# Fitting a minibinder to a DUF1488 protein from Leminorella

The site on this DUF1488 domain-containing protein from Leminorella poses a mixed chemical problem. Hydrophobic side chains lie beside acidic ones and beside loops that expose backbone polar groups, so a binder must cover the greasy parts without stranding groups that need hydrogen bonds. All structures here are models, and every verdict on binding is a prediction drawn from them, not a measurement.

Target sequence: MNQAILFSEGERWDENYSGVYVVAFVSGFQINCCVTRRFLMQRFADAGDPESCLSLFKRHRWDLEEELVARIEDQDFNADGWIVI

Starting binder, 90 residues: NEEEEEEEEGGLSKEEREEKKQLIIEAMAPIVKILLEDPDLSPKIKEKLENAQNGLKIASSSSATLKQVRFITAYLINLLKQVEKELEQQ

Predicted starting complex, target first:
Amino acid sequence: MNQAILFSEGERWDENYSGVYVVAFVSGFQINCCVTRRFLMQRFADAGDPESCLSLFKRHRWDLEEELVARIEDQDFNADGWIVI
Amino acid sequence: NEEEEEEEEGGLSKEEREEKKQLIIEAMAPIVKILLEDPDLSPKIKEKLENAQNGLKIASSSSATLKQVRFITAYLINLLKQVEKELEQQ
């Protein structure tokens, strides 16, 4: 029923989408994901510079990965083939 | 969600599921190969095509599910739209 979805450990800042980039592995297939500063600001209020966004991602990783999983399962790829929230 | 669960748990035998997976992979793989050889596509598109090719290789394993192959198909459909857009700009 559920596909195996795992995320990379090496999250980094992405300048293009202004957010925290991670790679999702969907049964080994790679999907580019980004959690934008806008999403983090709306959710946690502390988001500002890239370092604060990375910190928020690390602290709330489980919840943020759950959001990404939902979008991946909906196949909600943007025009670049990324999952961006 | 009766019809979608039917496909996942339906009356298809293991042999029938494997046949459907291979049919889909056989249809998609030549498309990716042709596009990888096209000199007019950007390196960014080529990277995505290489990812798709790797995904198809993974999906060709006997342990891959039909749902996994369908996911890669959705990725490829989105990528083909990107290819079309890039070629239209020439």

The binder starts out using its third and fourth helices. Helix 3 meets the target's G28, F29, Q30 and D80. Helix 4 covers a hydrophobic patch formed by the target's V26, F29, I31, I72 and F77, then follows the target loop from Q75 to D80. Each mutant is made from the best design so far and compared with it.

## Helix 3 and the adjoining loop

The first mutant combines A52R and I58H in helix 3, where A52 grazes target F29 and I58 rests against target G28. The modelled interaction gets much weaker, and no reliable pose emerges. A long charged arginine or a polar histidine may suit this close approach poorly, but their effects cannot be separated.

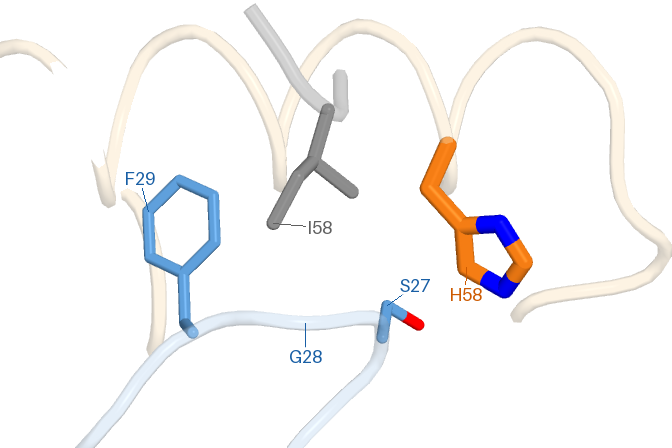
I58H near target S27, G28 and F29, with the old side chain gray, the new one orange and target residues blue. In every panel, a dashed line is a polar contact in that particular model; only those that persist from model to model count as bonds in the text.

S62T alters a residue in the loop between helices 3 and 4 that has no lasting contact with the target. It is predicted to improve binding and is carried forward. T62 makes no lasting contact either, but binder L56 gains packing on target F29, while N51, F71 and Q82 lose theirs on target F29, Q75 and A79, respectively. The branched threonine may adjust how the helices sit, although the contacts do not explain the gain.

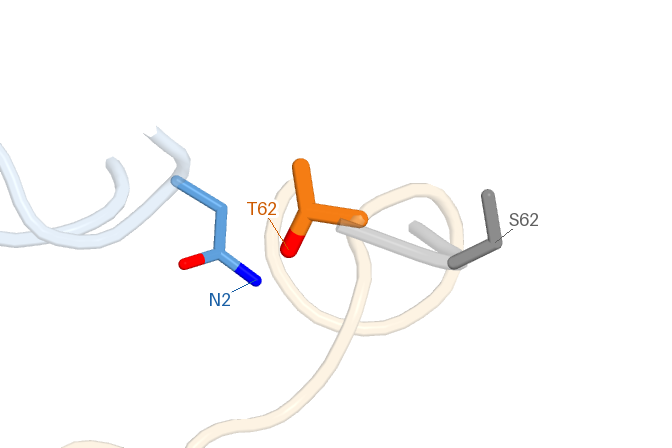
S62T near target N2, with the old binder superposed on the new pose.

## The hydrophobic patch and the strands around it

F71Y adds a hydroxyl to the helix 4 ring that lies against target V26, F29, I31, I72 and F77. Predicted binding falls sharply, leaving no trustworthy pose. The patch probably offers neither room nor a hydrogen-bond partner for that hydroxyl.

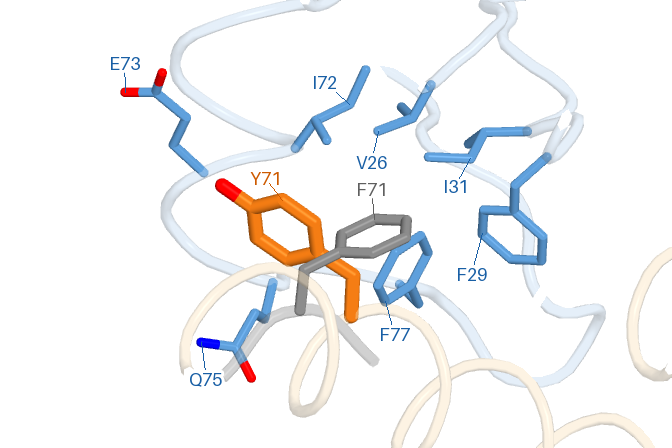
F71Y among target V26, F29, I31, I72 and F77.

In helix 3, N51D replaces an amide that packs against target Q30. The modelled interaction becomes far weaker. D51 touches target F29 instead, and binder N78 picks up target F77. Aspartate has nearly the same shape as asparagine but cannot donate a hydrogen bond, and partly burying its charge beside an aromatic ring is probably costly.

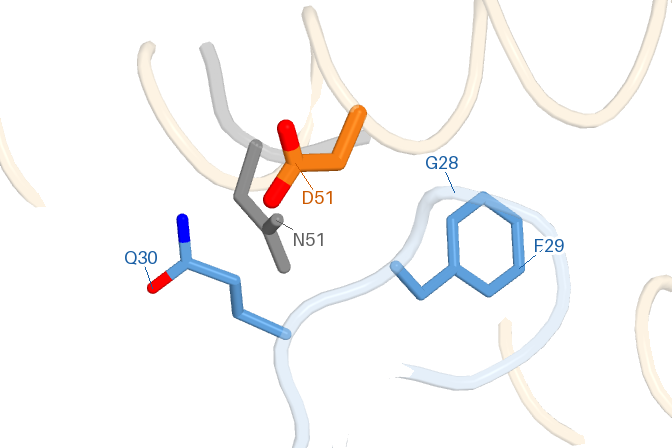
N51D beside target G28, F29 and Q30.

The next mutant pairs L56F in helix 3 with K67A in helix 4. L56 sits against target F29, while K67 only brushes target Q3 and E73. Together the changes are predicted to impair binding severely, and the model finds no dependable pose. The larger ring could crowd F29, or alanine could leave the edge of the site uncovered.

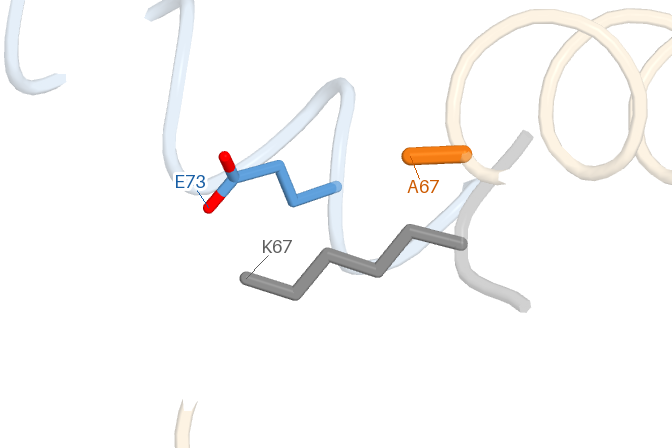
K67A near target E73.

I58Y enlarges the helix 3 side chain lying on target G28. The modelled interaction is much weaker, with no credible placement of the binder. Glycine lets a partner come right up to the backbone, where a compact isoleucine probably fits better than a ring. The earlier I58H result agrees, though that change was not made alone.

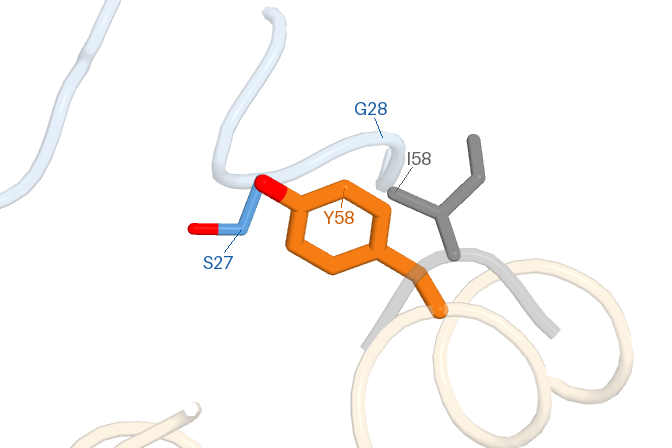
I58Y next to target S27 and G28.

F71I removes the ring that spans target V26, F29, I31, I72 and F77. The modelled interaction gets stronger, and this becomes the best design so far. I71 touches just target I72 and E73, while binder Q68 gains packing on target V26. Together with the tyrosine result, this suggests a tight, nonpolar spot where a smaller side chain lets the helix settle. Touching more residues need not mean fitting better.

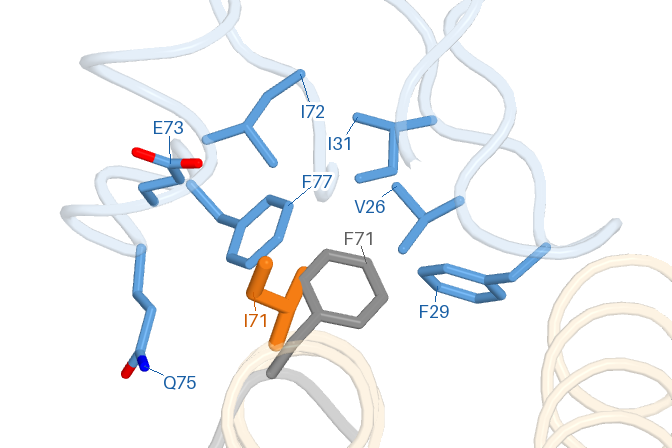
F71I with target V26, F29, I31, I72, E73 and F77.

## The rim of the site

K44I and K67L replace two lysines. K44, in helix 3, has no persistent target contact, whereas K67 now packs against target E73 and forms a salt bridge with it. The pair is predicted to improve binding, so both are kept. I44 stays out of contact, L67 lies against target Q3 and E73, and binder I58 reaches target F29. Exposed salt bridges often contribute little because water competes for the charges, so nonpolar packing may be a fair trade. Neither change can be credited individually.

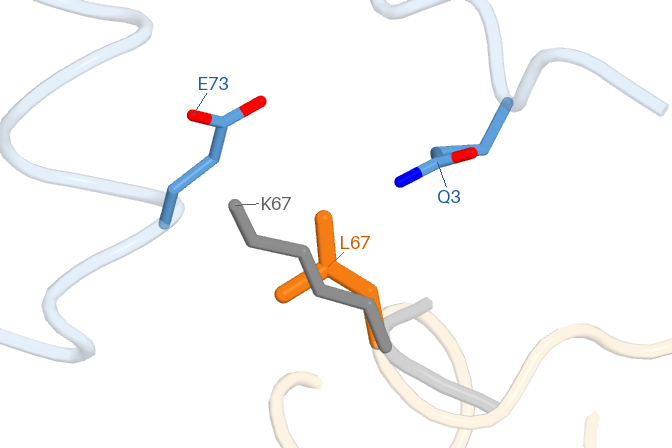
K67L beside target Q3 and E73.

K48F comes with R70H. In helix 3, K48 donates a hydrogen bond to the backbone of target D80, and in helix 4, R70 skims target Q75. Predicted binding drops steeply, and no convincing pose remains. Phenylalanine cannot make that bond and brings no positive charge to the acidic loop, a plausible cause, though R70H may contribute.

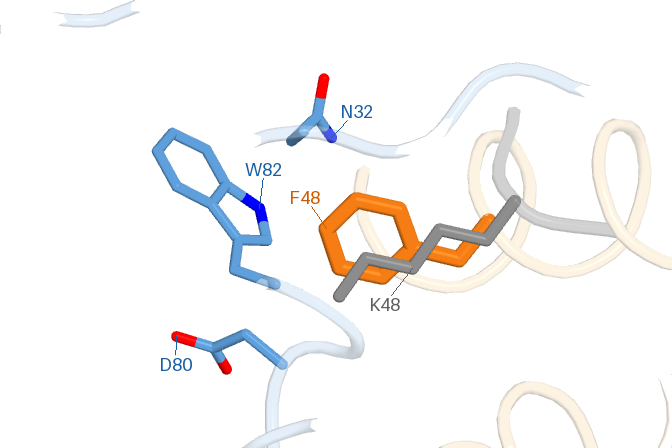
K48F near target N32, D80 and W82.

## Helix 4 along the target's loops

N54H and N78V change one residue in each helix. N54 lightly touches target G28 and F29, and binder N78 hydrogen-bonds to the backbone of the target's own N78. The modelled interaction is essentially unchanged, so neither is adopted. H54 has no stable contact, V78 packs against target A79, and binder I58 loses target G28. The new packing may offset the lost hydrogen bond.

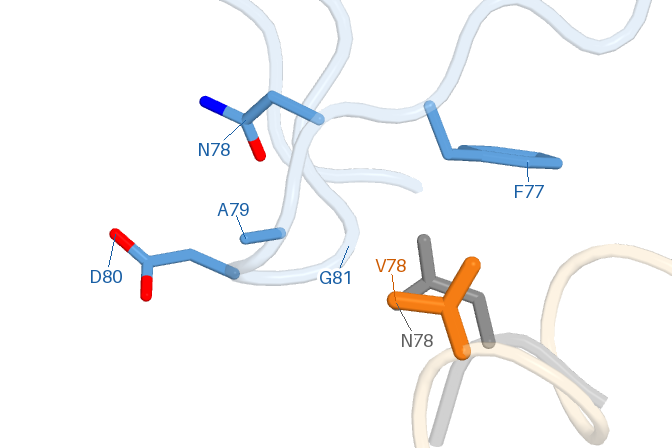
N78V along the target loop from F77 to G81.

Q68S and N78Q both lie in helix 4. Q68 packs against target Q3 and V26 and hydrogen-bonds to target S27, while binder N78 has its backbone bond to target N78. This mutant is predicted to impair binding. S68 hardly reaches V26 and S27, though Q78 bonds to the backbone of target F77 and N78 and packs on F77. Binder I71 and Y75 gain target F77 and G81, respectively, but I58 loses target G28 and F29, and Q82 its packing on target A79. Serine may be too short, although the longer Q78 could also shift the helix.

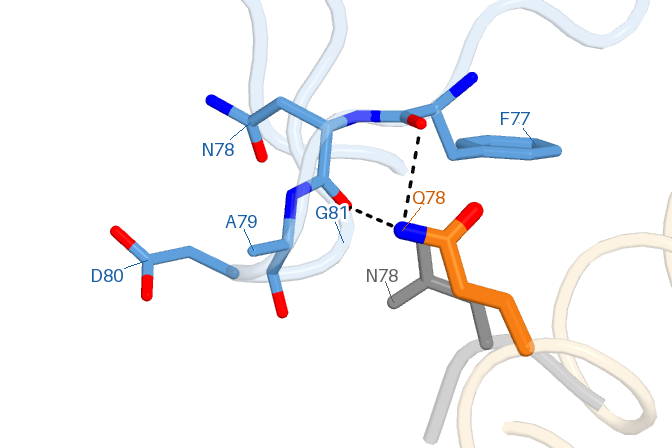
N78Q beside target F77, N78 and A79.

## Behind and beside the contact surface

A59S in helix 3 and T73A in helix 4 affect residues without regular target contacts. The modelled interaction gets weaker. Neither new residue engages the target steadily, yet the same gains and losses appear at I71, Y75, I58 and Q82 as in the previous mutant. The effect is presumably indirect, perhaps through the packing of the binder's helices.

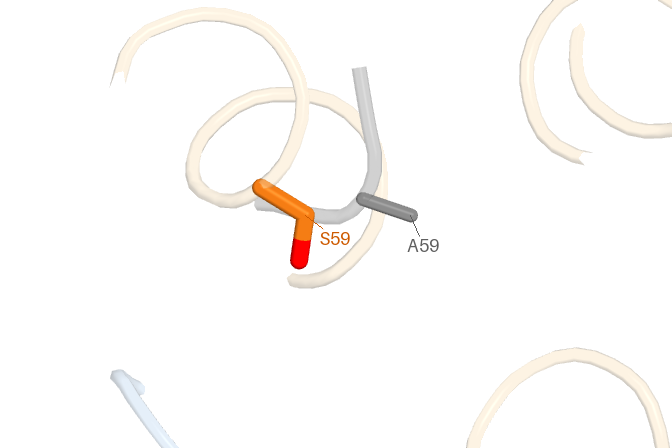
A59S, with no target residue near enough to draw.

T65I alters the loop just before helix 4, where threonine makes glancing contact with target Q3. The prediction is a large loss of binding, with no well-defined pose. That faint contact does not explain it. Threonine in such a position often caps the start of a helix with its hydroxyl, which isoleucine cannot do.

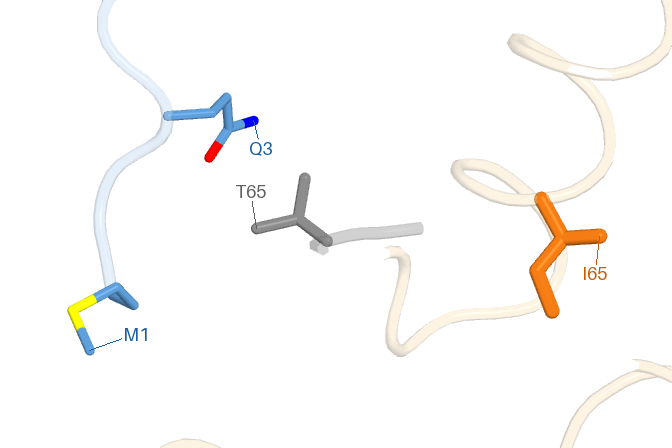
T65I near target M1 and Q3, with the mutant superposed on the earlier design's pose.

## The periphery of the two helices

N78V now appears alone, replacing the side chain bonded to the backbone of target N78. Predicted binding holds level, and the change is not kept. V78 again packs against target A79, while binder Q68 loses target Q3. Either kind of contact seems to serve here, and by comparison N54H probably mattered little.

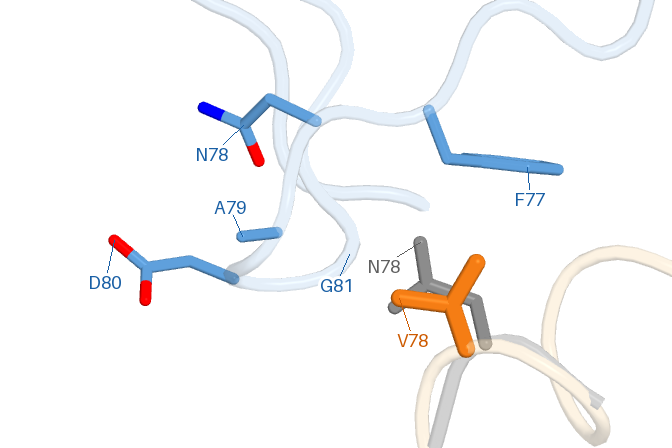
N78V on its own, facing target F77, N78, A79 and D80.

Q82M changes a helix 4 glutamine that packs against target A79 and D80 and hydrogen-bonds to the backbone of both. It is predicted to impair binding. M82 retains the packing but not the bonds, and binder Q68 again loses target Q3. Since the two side chains are similar in length, the amide is probably what this loop favors.

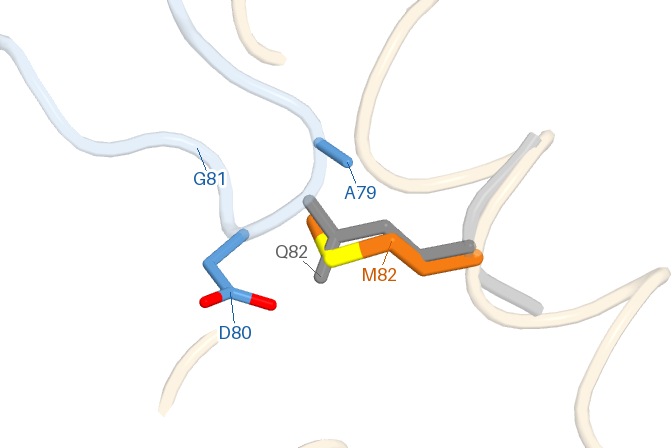
Q82M beside target A79, D80 and G81.

A59S, made by itself, revisits the helix 3 alanine that has no sustained target contact. The modelled interaction weakens. S59 has none either, but neighboring I58 loses target F29, and Q82 loses its bond to the backbone of target D80. This change therefore suffices for a loss without T73A, perhaps because serine favors helices less than alanine does.

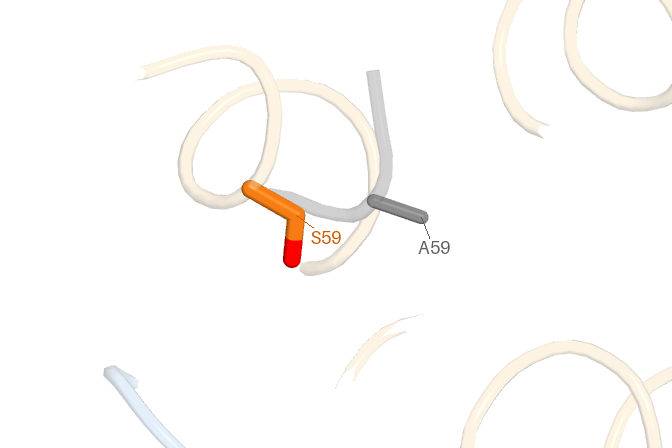
A59S alone, too far from the target for any of its residues to be shown.

L67V shortens the helix 4 side chain resting on target Q3 and E73. The modelled interaction stays about the same, and leucine is retained. V67 only grazes E73, which suggests that the extra packing of leucine contributes little.

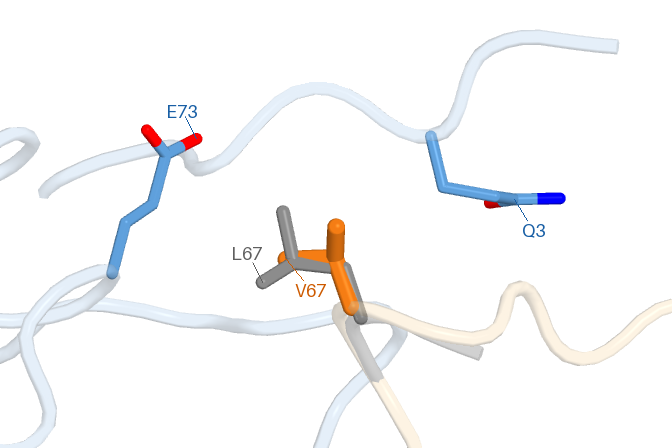
L67V near target Q3 and E73.

## What this target wants

The best design overall carries K44I, S62T, K67L and F71I. Its modelled interface is confident, and it is predicted to bind much more strongly than the starting design.

Final sequence: NEEEEEEEEGGLSKEEREEKKQLIIEAMAPIVKILLEDPDLSPIIKEKLENAQNGLKIASSTSATLLQVRIITAYLINLLKQVEKELEQQ

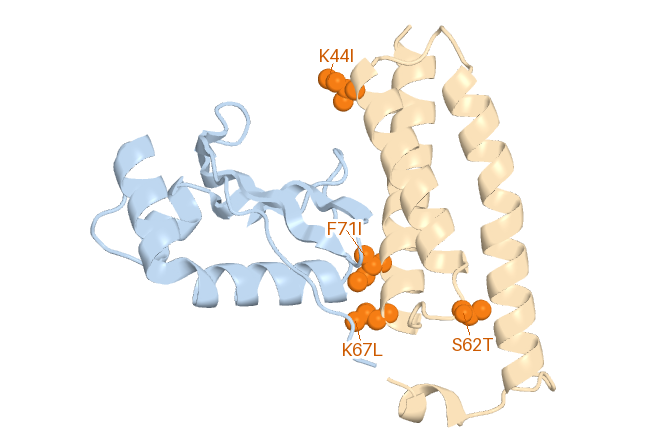
The final complex, with the target pale blue, the binder pale orange and side chains that differ from the start as orange spheres.

The predictions favor compact nonpolar side chains at binder position 58, against target S27, G28 and F29, and at 71, against target I72. Binder I72 and Y75 cover target F29, and A74 and Y75 meet target F77, though these positions were never varied. Leucine or valine serves at 67, beside target E73, without a salt bridge.

Around this core, the models favor hydrogen-bond donors: binder N51 for the backbone of target Q30, and Q82 for that of target A79 and D80. K48, bonded to the target D80 backbone, and Q68, bonded to target S27, also look worth keeping, although both were changed only in pairs. Position 78 accepts asparagine or valine.

The predictions disfavor tyrosine at binder positions 58 and 71, a negative charge at 51 and loss of the amide at 82. They also favor A59, T62 and T65, which make little or no target contact but may hold the binding helices in position.